Q: What surface of the target does the binder cover?

A: A helical face of a Bacillota PTS lactose/cellobiose transporter subunit IIA, mixing polar side chains with hydrophobic patches. The binder is a nanobody. All structures and outcomes here are computed, not measured.

Q: These are the sequences, numbered sequentially rather than by an antibody scheme.

Target: MEQVAMELISKSGEARSLAFQALQEAKAGRTDEAALLMKESLICSKQAHKAQSKLLFSESEGNKTEITVLLIHAQDHLMNSLLAQELIKEIIELHESKADKSN

Starting binder: EVQLQESGGGLVQAGGSLRLSCAASGSTISGYEMGWYRQAPGKQREVVAVILPSGIGYYVDSVKGRFTISRDNAKNTVYLQMNSLKPEDTAVYYCNVIQGGPGIRNEWGKGTLVTVSS

Folding the sequences together gives this model.
């Protein structure tokens, strides 16, 4: 149980961090680097989803998962990172559309 | 921008102990969750321990009871005390911020090599 929660925390945190790095690259005008970092971020969140799916599948088979504060904390990291990815994607698109209108 | 420097690795016989240090400079890490990770040859980097800003630590099963993560916020440093070391603990060990954001880049450093001989 703690193993899955730790994996969720670490993969979700990495996904969020890569998304913020992509935003920094986009703000600096390095659009290709930003896209690469967003792709790496999505790979990390897919790994986090895979870990979460194991818990959800086990519960759908009737095996209750013990809910701990650590597991709740891990779910918060996952949801926070997914929202951050979506918002950062939109912010990068907005920033790039503003850069295009300067010429 | 935070710079993290791992140290304290080395060669040790099975059953031995090592203490790893993760010194931060450039920014204060006291408000952040910090993690120790390891990467054995040919394997993916894996988290081994996480410490909350409060100082509460969490561990993966393979190290629980043997490893202790701690922090000294006055020194801006995180530690990993490794006891009862086993050959399977052999890896390059890294520290990092669990969740990065504006002003905290979470680039991986060089790490510190721990070799446990049987």
């Amino acid at each position: 149980m703690e193993q899955v929660a730790m994996e969720l925390i670490s993969k979700s945190g990495e996904a969020r961090s890569l998304a913020f790095q992509a935003l920094q690259e986009a703000k600096a005008g390095r659009t290709d680097e930003a896209a690469l970092l967003m792709k790496e971020s999505l790979i990390c969140s897919k790994q986090a989803h895979k870990a979460q799916s194991k818990l959800l599948f086990s519960e759908s088979e009737g095996n209750k998962t013990e809910i701990t504060v650590l597991l709740i904390h891990a779910q918060d990291h996952l949801m926070n990172s997914l929202l951050a990815q979506e918002l950062i994607k939109e912010i990068i698109e907005l920033h790039e559309s503003k850069a295009d209108k300067s010429n | 921008e935070v710079q993290l420097q791992e140290s304290g690795g080395g060669l040790v016989q099975a059953g031995g102990s090592l203490r790893l240090s993760c010194a931060a400079s450039g920014s204060t890490i006291s408000g952040y969750e910090m993690g120790w990770y390891r990467q054995a040859p040919g394997k993916q980097r894996e988290v081994v321990a996480v410490i909350l800003p409060s100082g509460i630590g969490y561990y993966v099963d393979s190290v629980k009871g043997r490893f202790t993560i701690s922090r000294d916020n006055a020194k801006n440093t995180v530690y990993l005390q490794m006891n009862s070391l086993k050959p399977e603990d052999t890896a390059v060990y890294y520290c990092n911020v669990i969740q990065g954001g504006p002003g905290i880049r979470n680039e991986w450093g060089k790490g510190t090599l721990v070799t446990v001989s049987s």

In the binder's CDR3, Ile98 grazes target Ile9 and its neighbors, Gly100's backbone hydrogen-bonds to target Ser17, and Gly101 brushes target Phe20. Would I98V+G100M+G101F count as affinity-maturing?

A: No, it erodes predicted affinity. No reliable binding arrangement emerges, so contacts cannot explain why, though replacing both glycines may restrict the loop. The starting design remains the running best.

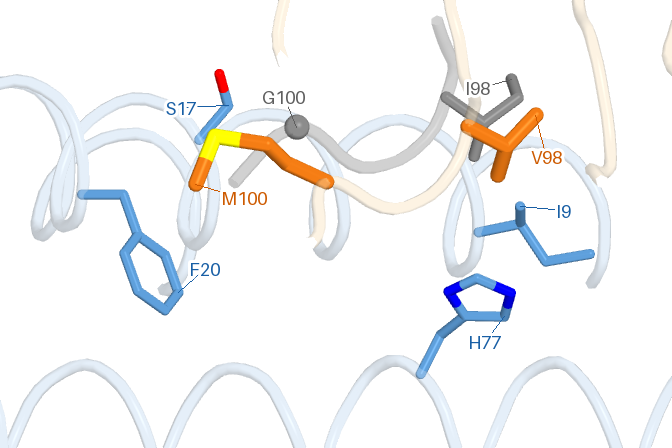
G100M and I98V near target Ile9, Ser17, Phe20 and His77, with old side chains gray, new ones orange and target residues blue. Throughout, dashed lines are the polar contacts of just the one model drawn; the text counts only contacts that most of the models share.

Q: Binder Tyr59, in CDR2, skims target Glu2 and Met6, while Pro102 rests against target Phe20. Does Y59F+I98E+P102D affect binding?

A: It seems to: predicted binding weakens sharply, and the mutant's placement is uncertain. Carboxylates are costly to shield from water, so they plausibly make poor replacements for two nonpolar residues.

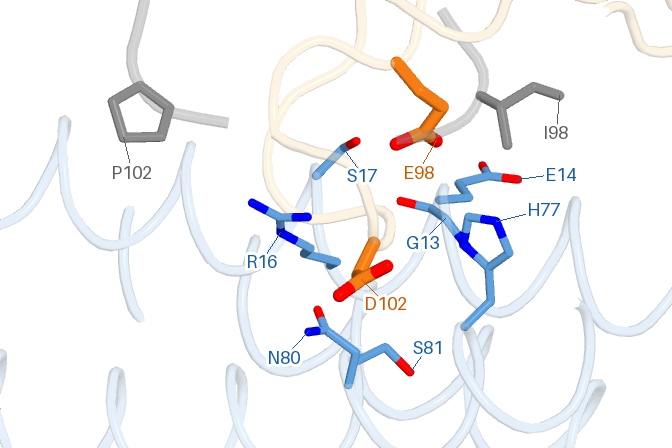
I98E and P102D laid onto the earlier pose, near target Gly13, Glu14, Arg16, Ser17 and His77.

Q: I only have budget for improvements. Does I98Y+G101E, at two lightly touching positions, qualify?

A: It doesn't; modelled binding falls steeply, with no dependable docking. Light contact need not mean spare room, and tyrosine may be too bulky here.

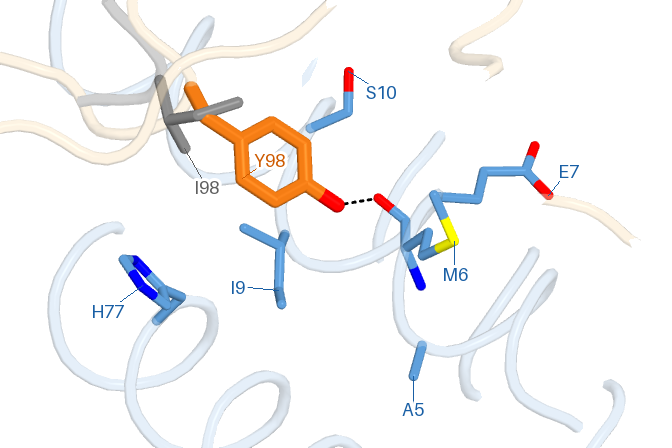
I98Y near target Met6, Ile9, Ser10 and His77.

Q: Binder Gln99 hydrogen-bonds to target Arg16 and His77, and Gly100 and Asn106 to target Ser17. Would Q99L+G100R+N106F mature affinity?

A: No, predicted affinity drops greatly, and the complex is too uncertain to read. Leucine and phenylalanine side chains cannot hydrogen-bond, and arginine may be repelled by target Arg16, but no substitution is isolated.

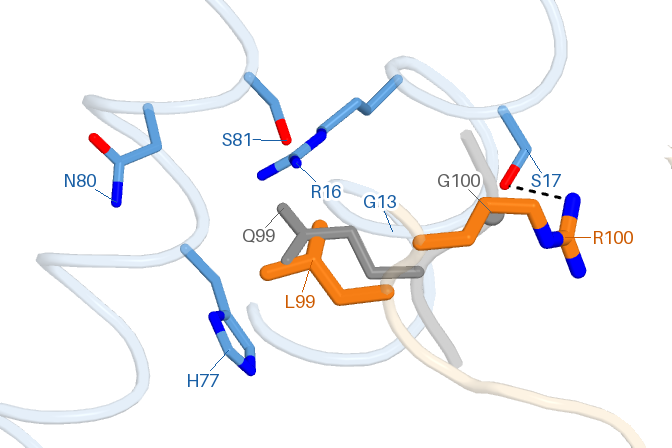
Q99L and G100R near target Gly13, Arg16, Ser17 and His77.

Q: Binder Leu52 lies against target His73, while Ile56 and Arg105 have no stable partner. Tell me whether L52M+I56R+R105L affects binding.

A: It seems to: predicted binding improves, making this the running best. Binder Met52 keeps the His73 contact, Arg56 remains unengaged, and Leu105 settles against target Gln21 and Gln24. Leucine can cover the nonpolar stems of those glutamines, a plausible gain, although the three substitutions share the credit.

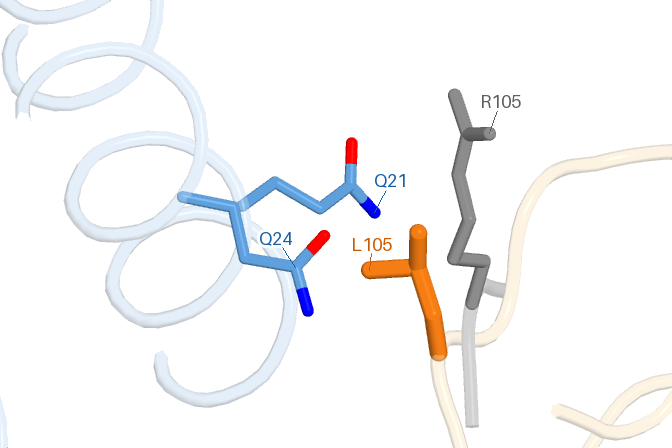
R105L beside target Gln21 and Gln24.

Q: Binder Tyr58 covers target Met6 and Leu70, and Gly100's backbone now bonds to target Arg16 and Ser17. Is Y58L+G100N+L105F worth my budget?

A: It isn't; predicted binding goes down. Binder Leu58 keeps both partners and adds target Glu2, but Phe105 gives up Gln24. Asn100 loses the backbone bonds, and Gln99 its bond to target His77, suggesting that the loop fits less well.

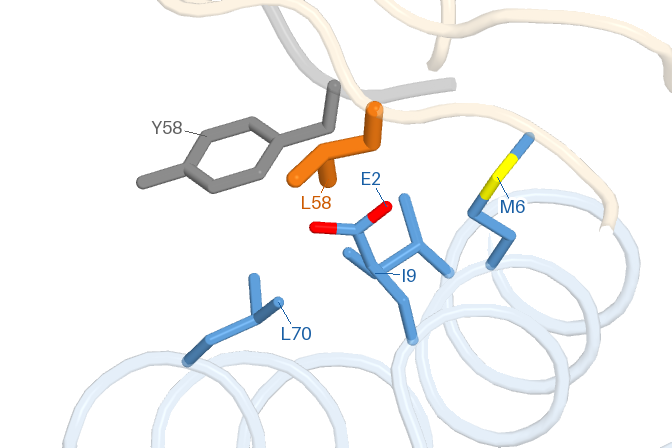
Y58L near target Glu2, Met6, Ile9 and Leu70.

Q: Would Y59H+L105I, changing the binder residues beside target Glu2 and Met6 and against Gln21 and Gln24, be affinity-maturing?

A: No, computed affinity stays about flat, so the running best stands. Binder His59 remains peripheral, and Ile105 adds target Phe20. Gln99 and Gly100 lose hydrogen bonds to target His77 and Arg16, respectively, perhaps offsetting that gain.

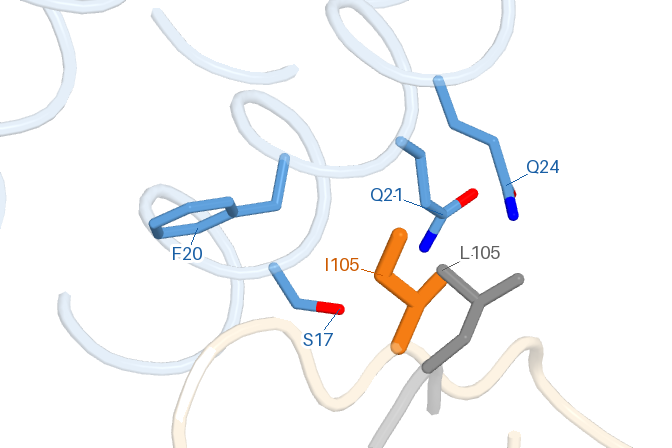
L105I near target Ser17, Phe20, Gln21 and Gln24.

Q: In CDR1, binder Glu33 hydrogen-bonds to target His73 and His77, and Tyr58 still covers target Met6 and Leu70. Does E33K+Y58V affect binding?

A: It seems to: predicted binding is much weaker, with no trustworthy pose. Lysine cannot accept hydrogen bonds from histidines as glutamate can, and valine offers less surface than tyrosine. Either could matter.

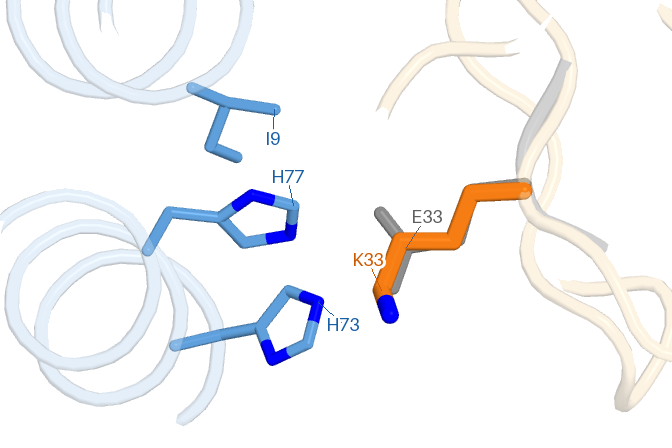
E33K near target Ile9, His73 and His77.

Q: Does Y58V+G100L qualify, pairing that valine with a change to the glycine bonded to target Arg16 and Ser17?

A: It doesn't; modelled binding goes far down. Binder Val58 still reaches target Met6 and Leu70. Leu100 trades its backbone bonds for contact with target His77, which Gln99 loses, so the leucine may displace its neighbor.

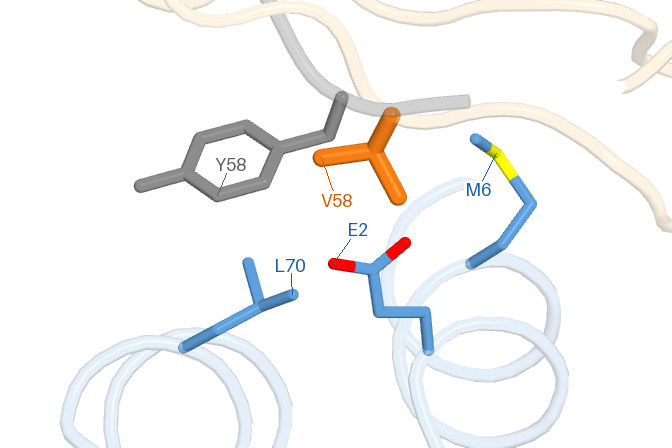
Y58V near target Glu2, Met6 and Leu70.

Q: Binder Gln99 presses against target Gly13, Arg16 and His77, bonding to the histidine, while Asn106 now only grazes target Gln21. Would Q99G+N106G mature affinity?

A: Yes, predicted affinity rises greatly, and this becomes the running best. Binder Gly99 makes only faint contact, but the backbones of Leu105 and Gly106 now hydrogen-bond to target Gln21. Glu107 takes over from Leu105 in leaning on that glutamine. Glycine permits backbone angles that other residues resist, so the pair probably lets CDR3 settle more comfortably.

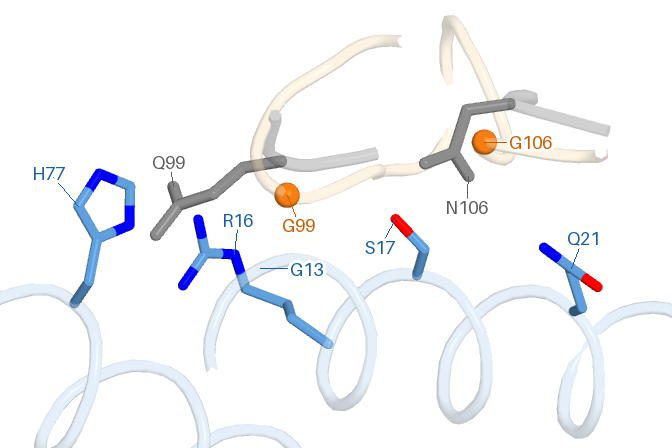
Q99G and N106G near target Gly13, Arg16, Ser17, Gln21 and His77.

Q: Binder Glu33 holds the target histidines, Gly99 skims target Gly13, Arg16 and Ser17, and Pro102 meets target Phe20. Does E33V+G99K+P102H affect binding?

A: It seems to: predicted binding weakens drastically, and no convincing complex forms. Valine cannot replace glutamate's hydrogen bonds, and lysine would put positive charge near target Arg16, though the cause is unresolved.

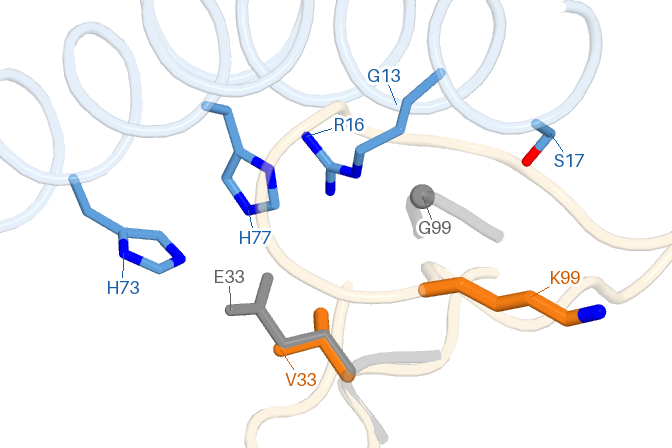
E33V and G99K laid onto the earlier pose, near target Arg16, Ser17, His73 and His77.

Q: Binder Met52 touches target His73, and Glu107 touches target Gln21. Does M52S+E107P earn a place in my budget?

A: It doesn't; computed binding goes down heavily. Binder Ser52 has no steady partner, Pro107 scarcely reaches target Gln21, and Gly106 loses its bond there. Serine is probably too short, and proline may distort the neighboring backbone.

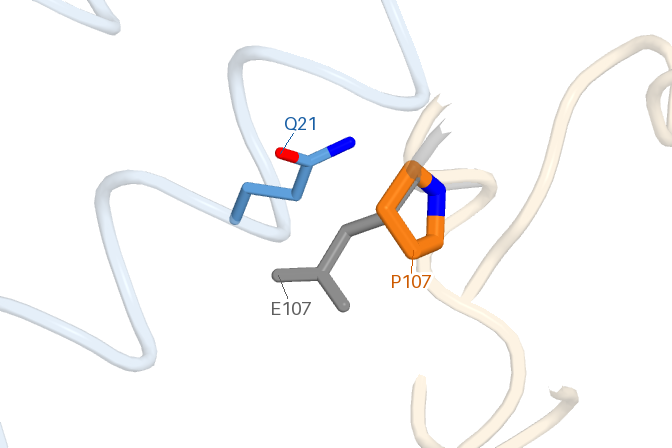
E107P beside target Gln21.

Q: Would G99Q+G101M, replacing glycines that brush target Arg16 and Phe20, respectively, be affinity-maturing?

A: No, it erodes predicted affinity. Binder Gln99 bonds to target Arg16 and His77 again, Met101 touches little, and binder Arg45 gains a salt bridge to target Glu14. Yet Leu105 loses its bond to target Gln21 and its Gln24 contact, and Glu107 slips off Gln21. The fit around Gln21 may matter more than the added bonds.

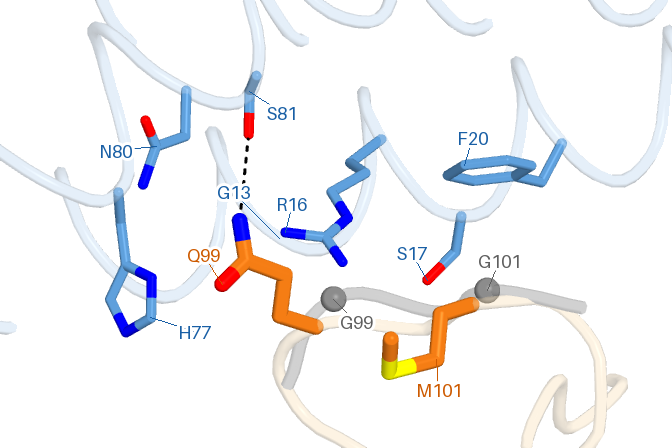
G99Q and G101M near target Gly13, Arg16, Ser17, Phe20 and His77.

Q: Binder Leu105 now lies against target Phe20 and Gln24 and bonds to Gln21, which Glu107 also touches. Does L105A+E107D affect binding?

A: It seems to: modelled binding weakens. Binder Ala105 touches target Phe20 and Gln21 but loses Gln24 and the backbone bond, while Asp107 hardly reaches Gln21. The bond to target Ser17 shifts from Gly100 to Gly99. The shorter pair probably seats the loop less well.

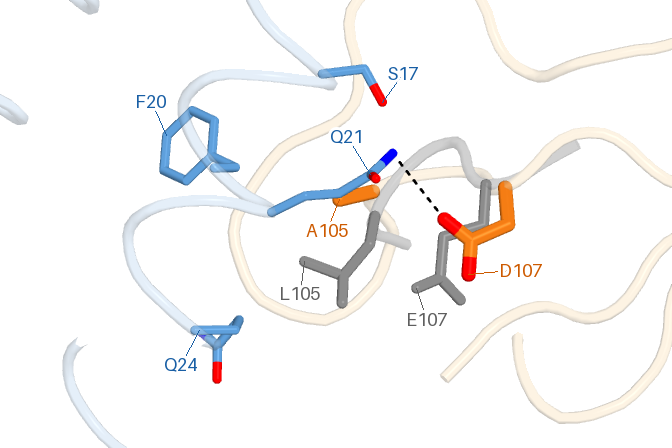
L105A and E107D near target Ser17, Phe20, Gln21 and Gln24.

Q: These three binder glycines run past target Arg16 and Phe20, the middle one bonding to Ser17. Does G99D+G100D+G101K qualify for my budget?

A: It doesn't; predicted binding drops steeply. Neither aspartate forms a salt bridge with target Arg16. Binder Asp100 trades the Ser17 bond for contact with target His77, and Leu105 and Glu107 lose their hold on target Gln21. This stretch appears to need flexibility more than complementary charge.

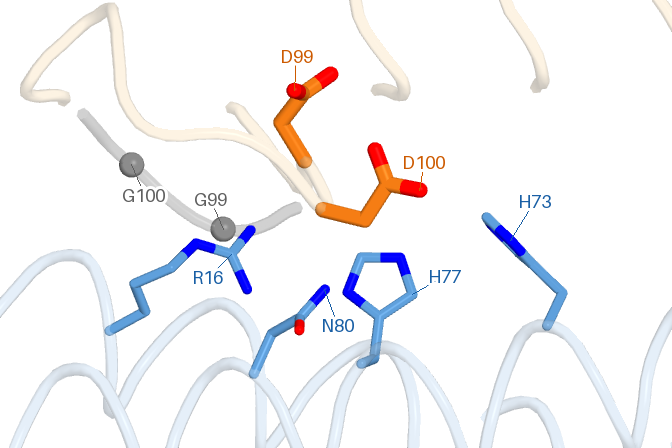
G100D and G99D near target Arg16, His73, His77 and Asn80, with the old binder laid onto the new pose.

Q: Binder Gly101 grazes target Phe20, and Leu105 spans target Phe20, Gln21 and Gln24. Would G101R+L105P mature affinity?

A: No, predicted affinity is essentially flat, and the running best is unchanged. Binder Arg101 sits near the like charge of target Arg16. Pro105 loses leucine's packing but keeps the Gln21 bond, presumably through its carbonyl. The contacts don't fully explain this tolerance, though that bond may count for more than the side chain.

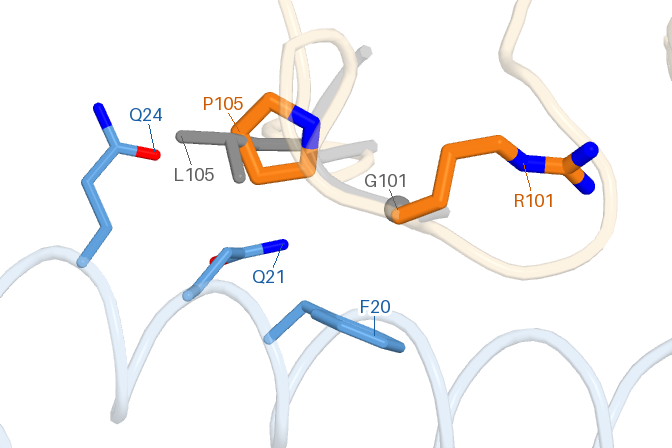
L105P and G101R near target Phe20, Gln21 and Gln24.

Q: Binder Glu33 bonds to both target histidines, Val50 touches target Met6, and Gly99 skims target Arg16. Does E33Y+V50I+G99R affect binding?

A: It seems to: predicted binding weakens. Binder Ile50 adds target Ile9, and Tyr33 touches both histidines but bonds only to His73, which Met52 no longer contacts. Arg99 bonds to target Asn80 but crowds Arg16. Charge repulsion and the weaker hold on the histidines may outweigh the additions.

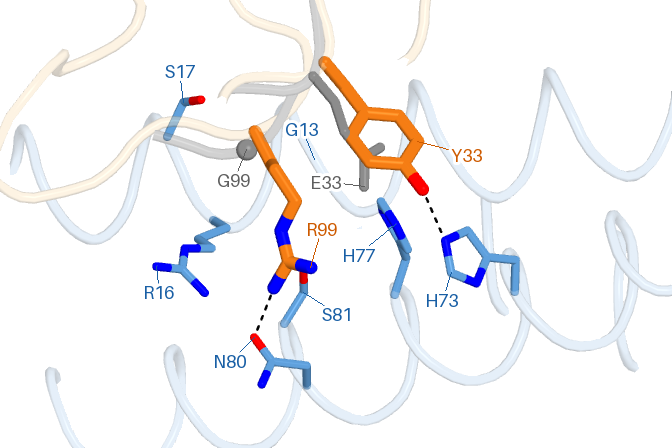
G99R and E33Y near target Arg16, His73, His77 and Asn80.

Q: Which design comes out best overall?

A: The one carrying L52M+I56R+R105L and Q99G+N106G. It has a confidently modelled interface and is predicted to bind far better than the start.

Final binder: EVQLQESGGGLVQAGGSLRLSCAASGSTISGYEMGWYRQAPGKQREVVAVIMPSGRGYYVDSVKGRFTISRDNAKNTVYLQMNSLKPEDTAVYYCNVIGGGPGILGEWGKGTLVTVSS

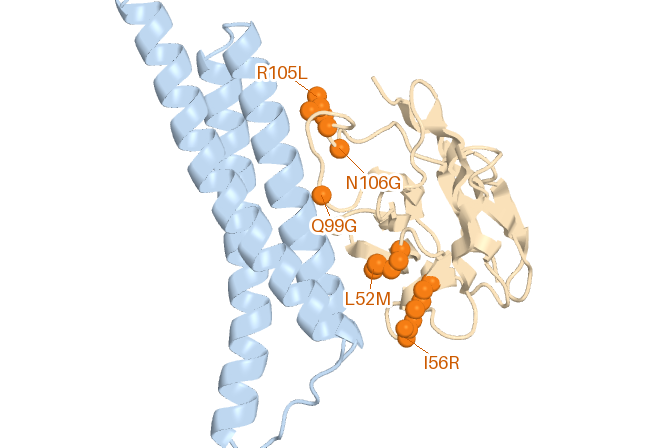
The final complex, with the target pale blue, the binder pale orange and side chains that differ from the start as orange spheres.

Q: What does this target want from a binder?

A: The predictions favor nonpolar cover for target Met6, supplied by binder Val47, Val50, Tyr58 and Val60, with Lys64 pairing with target Glu2 nearby. At the target histidines, they favor a hydrogen-bond acceptor, binder Glu33, alongside a long nonpolar residue such as Met52.

In CDR3, they favor Ile98 against target Ile9, Pro102 against target Phe20, and glycines at 99, 100 and 106. Backbone bonds run from binder Gly100 to target Ser17 and from positions 105 and 106 to target Gln21, which Glu107 also touches. Position 105 accommodates leucine, isoleucine or proline.

They disfavor bulk or charge at binder positions 98 to 100, shortening at 52, 58 or 107, and replacing Glu33. Because these substitutions all come in combinations, the advice is firmer for regions than for single residues.